A phenylalanine on a loop, flanked by a methionine and a glycine, marked this site on a TfoX/Sxy family protein from Actinomycetes, possibly a single domain of it. Further methionines and several arginines lay nearby. The binder was a nanobody, numbered sequentially along its chain. The structures and effects described here were predicted by models, and none was checked by experiment.

Target sequence: MELLDRVRTLLPDAEEKRMFGGVSFMVEGAMAVAVGPDGLMVRVDRAERESLLDRPGVAEQRMGERVMGGWVRVDAGALAEDAVLREWVGRVVA

Starting nanobody: QVQLQESGGGSVQAGGSLRLSCVASGSISSIARMDWYRQAPGKQRELVAGIIGNGSTNYGDFVKGRFTISRDNAKNTVYLQMDSLKPEDTAVYYCAAKDVDDDGGLYEYWGHGTQVTVSS

Co-folded model of the target and the binder:
């Protein structure tokens, strides 16, 4: 099952918008997760971002030279297990 | 806050070329979508070309390989190279950007437009 379909299963009620080369999932009127060919862009608590970047397959999301402090990018390879994907997606609905 | 400023419009004979530029002031995210739209008098605004953060592009059907969008991230600039221009390409061309902030807010920015006139 492709990553997009797996995220749809986890966010069945979220509005989808195709905006940034993939599918963005809206939660309470704000973009929360975006699914692209290479993985996820996930909104995170700014206070947790530094520790989350230590996980394998997790990288900064940048705005030119500036880091987007409320987001991380998670490689598709790091999301192979359903439990891992559920944890990442669960952050935006908690 | 982002402001978009178009340049490069003008008058040209059919078959000619123009290069439009759009400079973004302020910060645009690495995933931001940048578009060129056009609007002729009495017509709806229509997408000409778009480019996303990973470099993928798309074009309106009427372009038929005549236009090329490109992006210079170091200069915060998006270009539209327009070749083989036709009188039907006469319009105001607008730069637009769609982006997202750290709280998931979506933003849409528009330039003021630049006139392109193609005479037969």
């Amino acid at each position: 099952m492709e990553l997009l379909d797996r995220v749809r299963t986890l966010l069945p009620d979220a509005e989808e918008k195709r905006m940034f080369g993939g599918v963005s999932f809206m939660v309470e009127g704000a973009m929360a997760v975006a699914v692209g060919p290479d993985g996820l862009m996930v909104r995170v608590d700014r206070a947790e971002r530094e520790s989350l970047l230590d996980r394998p397959g997790v990288a900064e999301q940048r705005m030119g030279e500036r880091v987007m402090g409320g987001w991380v990018r998670v490689d598709a390879g790091a999301l192979a297990e359903d439990a891992v994907l559920r944890e990442w997606v669960g952050r935006v609905v908690a | 806050q982002v402001q978009l400023q178009e340049s490069g419009g003008g008058s040209v004979q059919a078959g000619g070329s123009l290069r439009l530029s759009c400079v973004a002031s302020g910060s645009i995210s690495s995933i931001a979508r940048m578009d060129w739209y056009r609007q002729a008098p009495g017509k709806q605004r229509e997408l000409v070309a778009g480019i996303i953060g990973n470099g993928s592009t798309n074009y309106g059907d009427f372009v038929k390989g005549r236009f090329t969008i490109s992006r210079d991230n170091a200069k915060n600039t998006v270009y539209l190279q327009m070749d083989s221009l036709k009188p039907e390409d006469t319009a105001v061309y607008y730069c637009a950007a769609k982006d997202v902030d750290d709280d998931g807010g979506l933003y849409e920015y528009w330039g003021h437009g630049t006139q392109v006139t193609v005479s037969s």

At the start, the binder's I52 in CDR2 and V100 and L106 in CDR3 rested against the target's F20, while CDR3 residues D101 to G104 made polar contacts. Each mutant was built from and compared with the reference, the best design so far.

The first mutant changed D to E at position 102 and L to F at 106. The binder's D102 had formed a salt bridge with target R46 and hydrogen bonds to the backbone of G69 and G70; L106 had lain against target M19, F20, M26 and M31. The pair was strongly disfavored by the calculation, which gave no reliable complex. Glutamate may have overshot its partners, though neither mutation was isolated.

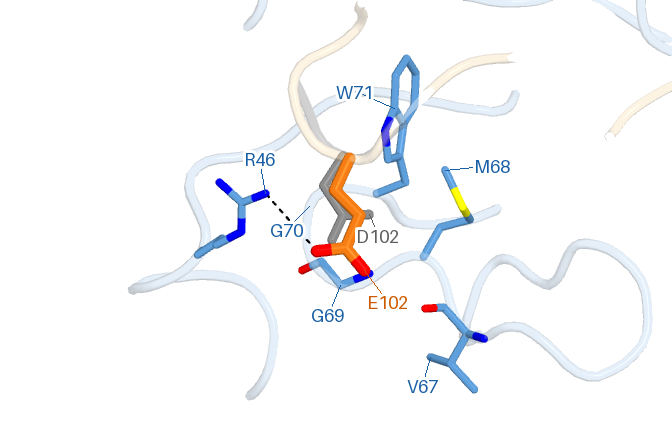
D to E at position 102 near target R46, G69 and G70, with the old side chain gray, the new one orange and the target blue. Throughout, dashed lines are the polar contacts of just the one model drawn; the discussion ignores those that don't recur across predictions.

Another mutant combined S to T at 30, I to L at 31, V to L at 100 and G to S at 104. Binder S30 had grazed target M63 and G64, and I31 had lacked a steady partner. V100 had touched target F20 and M31, and G104 had hydrogen-bonded to M31, backbone to backbone. Predicted binding fell sharply, and the placement became uncertain. The larger CDR3 residues may have crowded target M31.

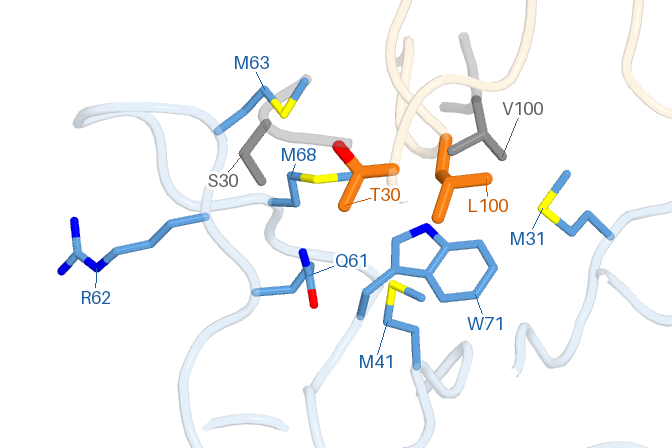
V to L at 100 and S to T at 30, with target M31, M63 and M68.

A to E at 32 and G to R at 104 replaced a light contact with target F20 and the glycine paired with M31. This was computed to be highly unfavorable, with no dependable binding mode. Both mutations put charged bulk beside hydrophobic residues, a plausible penalty.

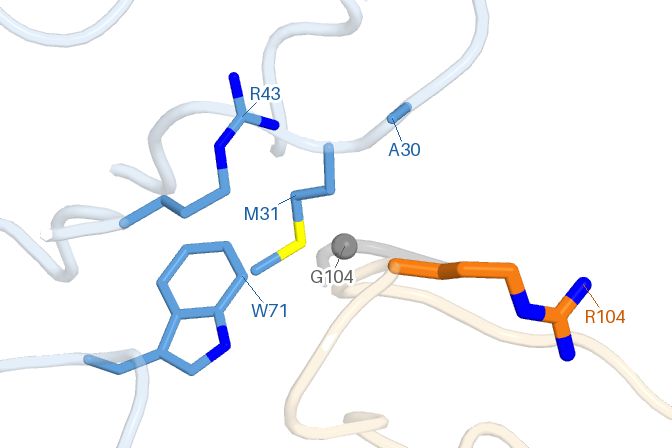
G to R at 104, with target A30, M31 and R43.

S to E at 30, A to F at 32, D to S at 102 and G to F at 104 altered two faint CDR1 contacts and the residues bonded to target R46 and M31. A much weaker binder was expected. Its position was unresolved, but serine could not have kept the salt bridge.

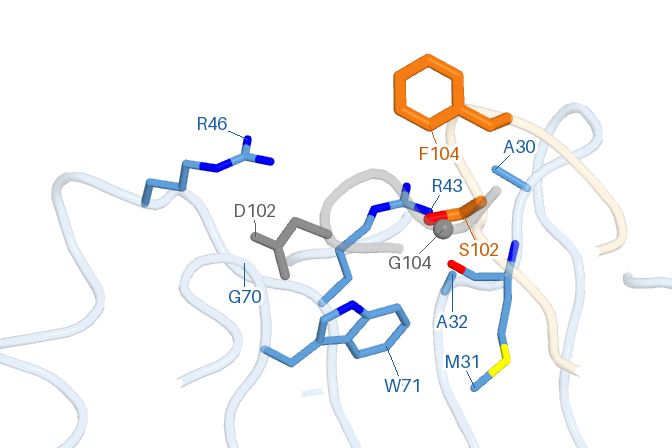
D to S at 102 and G to F at 104, overlaid on the reference pose near target M31 and R46.

The next mutant carried S to K at 30, D to S at 101, G to S at 104 and L to V at 106. Besides the contacts already described for S30, G104 and L106, it involved the binder's backbone hydrogen bond from D101 to target W71. The calculation heavily disfavored it and found no trustworthy fit. Valine's shorter reach toward the target methionines was one possible cause.

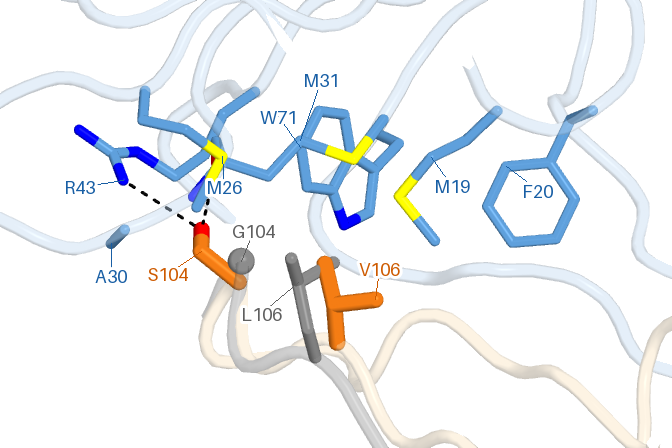
G to S at 104 and L to V at 106, with target M19, F20, M26 and M31.

N to F at position 58 changed a CDR2 residue with no persistent target contact. It was predicted to diminish binding greatly, leaving the complex poorly defined. The contacts did not explain this.

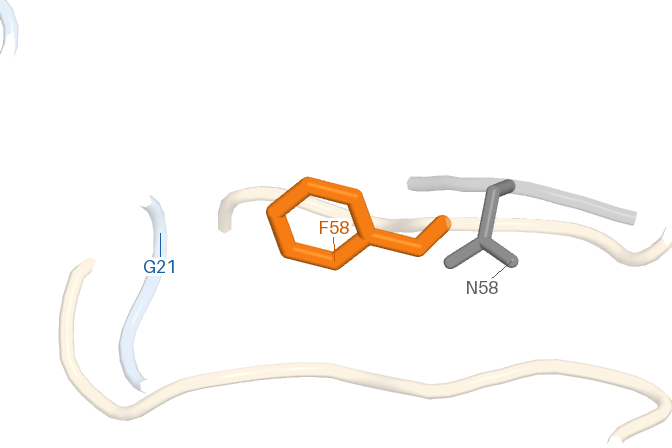
N to F at 58, near target G21.

I to M at 28, where the binder had no stable contact, accompanied G to L at 104, opposite target M31. The result was computed to be very unfavorable, without a credible arrangement. Glycine allows close backbone approach and unusual angles, and leucine may have prevented either.

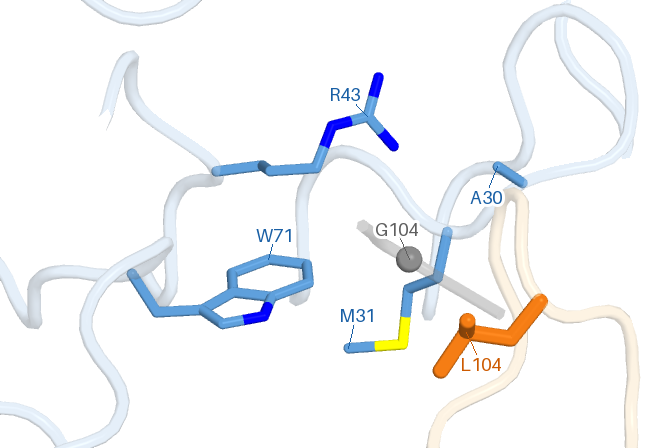
G to L at 104, overlaid on the reference pose beside target A30, M31 and R43.

I to K at the same noncontacting position 28 was paired with D to L at 102, the partner of target R46, G69 and G70. This mutant was expected to bind far more weakly and could not be placed reliably. Leucine offered neither the charge nor the hydrogen-bond acceptors of aspartate, which probably contributed.

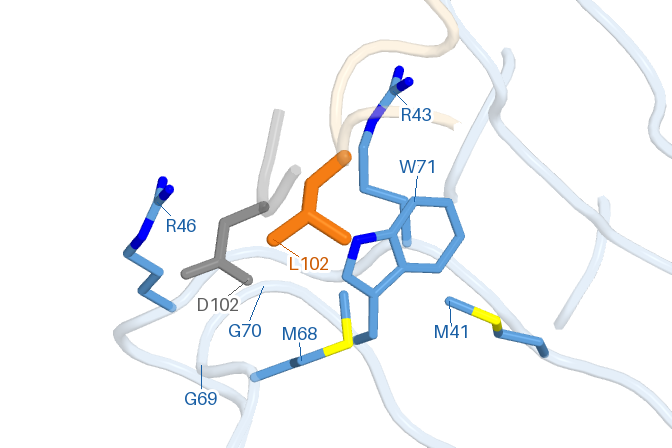
D to L at 102, overlaid on the reference pose near target R46, G69 and G70.

D to N at position 99 removed the charge from a CDR3 residue that had only brushed target F20. The calculation disfavored it by a wide margin and yielded no convincing complex. So slight a contact did not account for this; the charge may have suited the arginine-rich site or supported the loop.

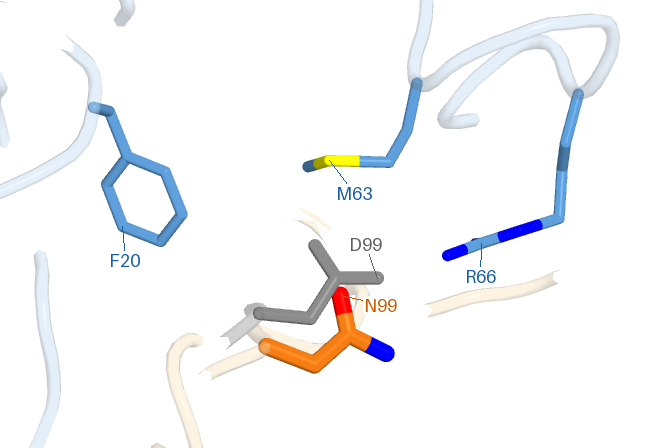
D to N at 99, with target F20, M63 and R66.

I to L at position 52 reshaped a side chain resting on target F20. The mutation was predicted to boost binding. L52 kept that contact, and binder S29 gained one with target E65. Leucine, which branches farther from the backbone, may have fitted the ring better. This mutant became the reference.

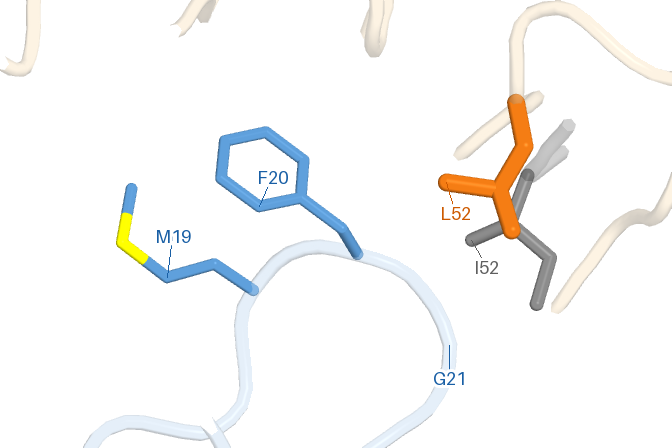
I to L at 52, with target M19, F20 and G21.

L to N at 52, N to S at 54, D to V at 101 and D to S at 102 followed. The old residues had touched, respectively, target F20, G64 (faintly), W71, and R46 with the G69–G70 backbone. The set was computed to be severely unfavorable, and its docking was uncertain. Giving up both a hydrophobic side chain and a salt bridge was a likely reason.

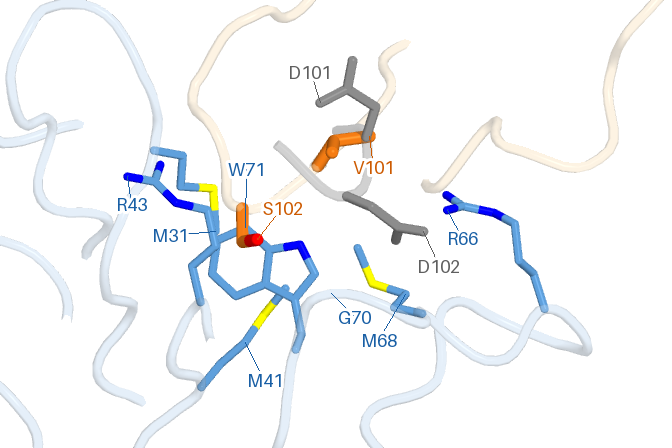
D to S at 102 and D to V at 101, overlaid on the reference pose near target R43, G70 and W71.

L to T at position 52 again changed the contact with target F20. A far weaker binder was expected, and no well-defined complex emerged. Threonine, shorter and more polar than leucine or isoleucine, probably covered the ring poorly.

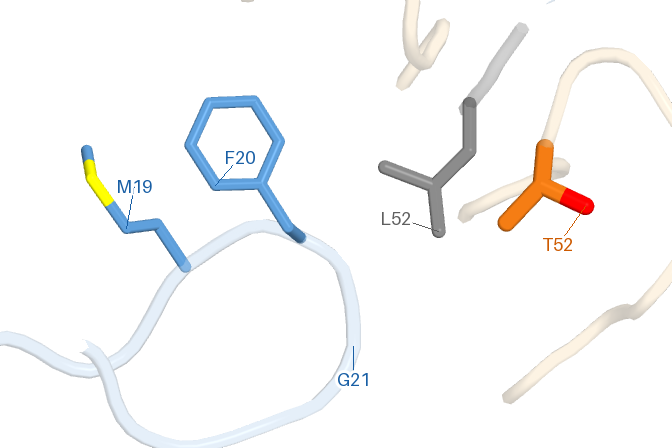
L to T at 52, with target M19, F20 and G21.

N to D at 54 and N to F at 58 altered one residue that skimmed target G64 and another without a regular partner. The calculation disfavored the pair. F58 reached target R18, but D54 made no lasting contact, and binder S29 lost its packing and hydrogen bonds with target E65. Those losses may have outweighed the gain.

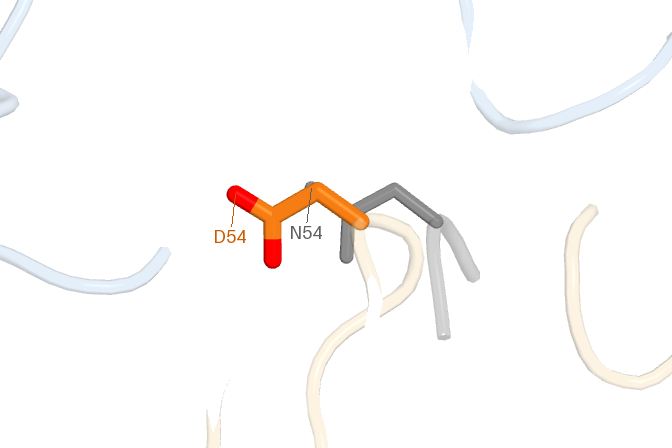
N to D at 54, with no target residue close enough to draw.

R to E at 33 and G to V at 53 changed residues that had leaned on target F20 and grazed G64, respectively. Together they were computed to be favorable. E33 still touched F20 and added a hydrogen bond to its backbone, while V53 met target M63 and G64. Binder K98 and L106 gained contacts with target F20 and K17, respectively, although S29 released E65. The new bond and added hydrophobic surface could each have helped, and both mutations entered the reference.

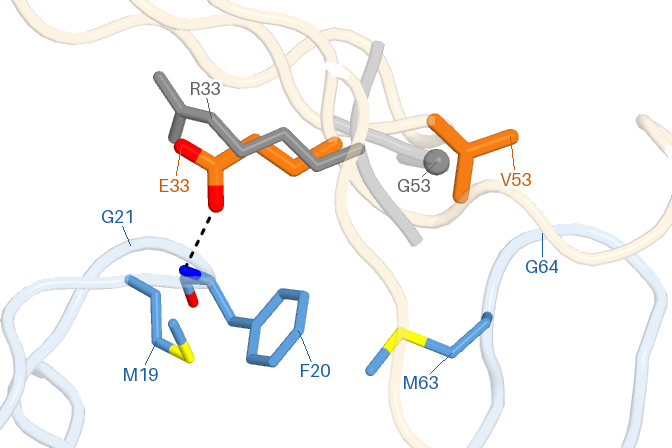
R to E at 33 and G to V at 53, with target F20, M63 and G64.

A CDR3 mutant combined V to N at 100, D to Q at 102, L to W at 106 and E to V at 108. V100 and L106 had covered target F20 and nearby methionines, D102 had paired with R46, and E108 had lightly touched K17 and M19. These mutations were predicted to diminish binding drastically, with no settled orientation. Polarity at 100, lost charge at 102 or bulk at 106 could have been responsible.

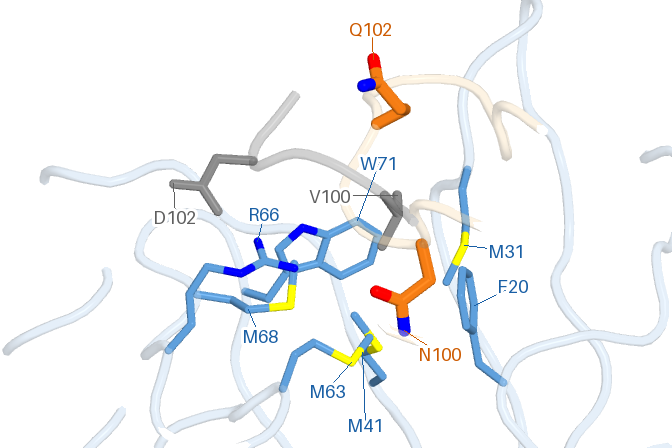
D to Q at 102 and V to N at 100, overlaid on the reference pose near target F20, M31 and W71.

A to L at 32, N to F at 58, D to Y at 103 and L to F at 106 came next. In the reference, A32 had touched target F20 and M63, N58 had grazed R18, and D103 had made a backbone hydrogen bond to R43. L106 had spanned target K17, M19, F20, M26 and M31. The combination was favored by the calculation and became the reference.

L32 now also reached target M19, R66 and M68, and F58 lay against F20 and G21. Y103 only brushed target A30 and R43, while F106 retained K17, M19 and M31. Binder K98 and V100 gained hydrogen bonds with target R18 and R66, respectively, though E33 and K98 stopped packing against F20. Broader hydrophobic coverage may have explained the gain, but no mutation could be credited alone. F58 and F106 had both appeared in disfavored mutants, suggesting that their value depended on context.

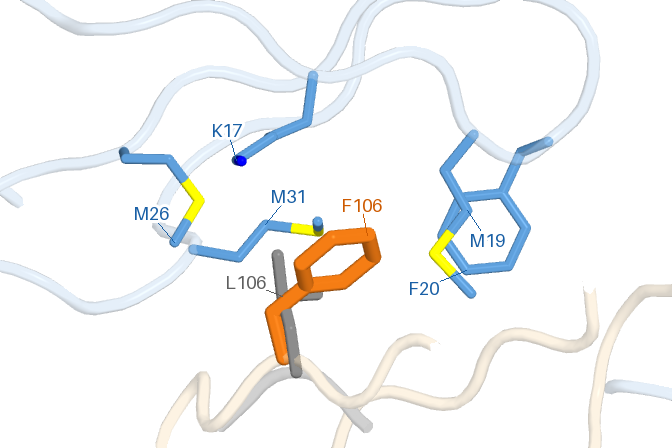
L to F at 106, with target K17, M19, F20, M26 and M31.

V to L at 53, D to F at 101, D to Y at 102 and Y to Q at 103 were then combined. The old residues had contacted, in order, target M63, W71, R46 with G69 and G70, and, marginally, A30 and R43. The mutant was expected to be a much weaker binder and had no reliable placement. Two aromatic rings probably suited this polar stretch less well than the aspartates.

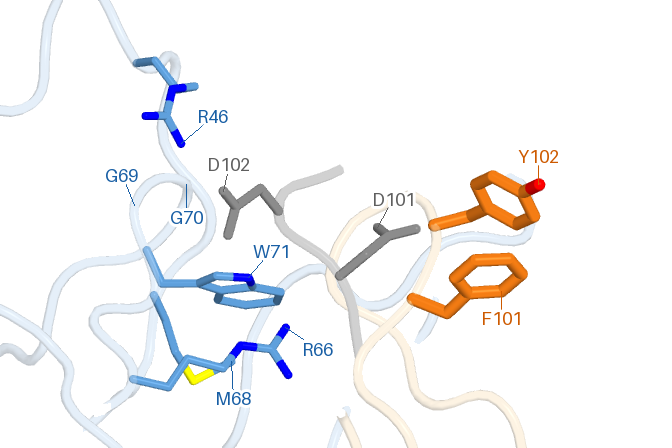
D to Y at 102 and D to F at 101, overlaid on the reference pose near target R46, G70 and W71.

The best design therefore carried L32, E33, L52, V53, F58, Y103 and F106. Its interface was modelled with confidence, and it was predicted to bind far better than the start.

Final nanobody: QVQLQESGGGSVQAGGSLRLSCVASGSISSILEMDWYRQAPGKQRELVAGILVNGSTFYGDFVKGRFTISRDNAKNTVYLQMDSLKPEDTAVYYCAAKDVDDYGGFYEYWGHGTQVTVSS

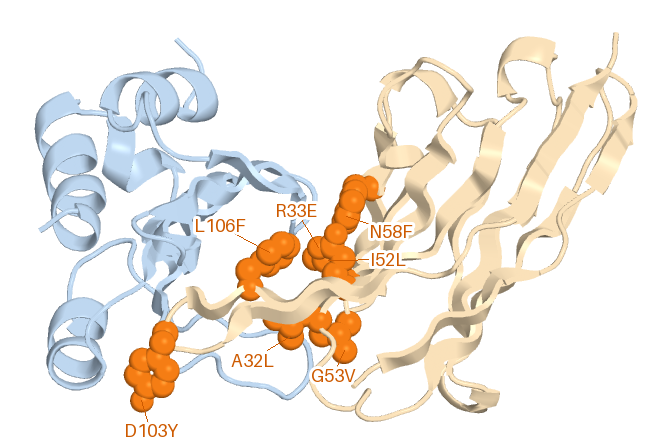
The final complex, with the target pale blue, the binder pale orange and side chains that differ from the start as orange spheres.

Overall, the predictions favored hydrophobic coverage of target F20 and methionines 19, 31, 63 and 68, supplied by binder L32, L52, V53, F58, V100 and F106. The clearest preference was at position 52, where leucine outperformed isoleucine and threonine did far worse.

The favored polar contacts joined binder E33 and K98 to the target backbone at F20 and R18, D99 to R66, D101 to W71, D102 to R46, G69 and G70, and G104 to M31. Position 103 tolerated losing its charge, at least in combination. The predictions argued against short polar residues at 52, neutralizing D99, and introducing F58 alone into the starting design. They also favored keeping aspartate at 101 and 102, valine at 100 and glycine at 104: every mutant that changed one of these was strongly disfavored, although each carried other mutations too.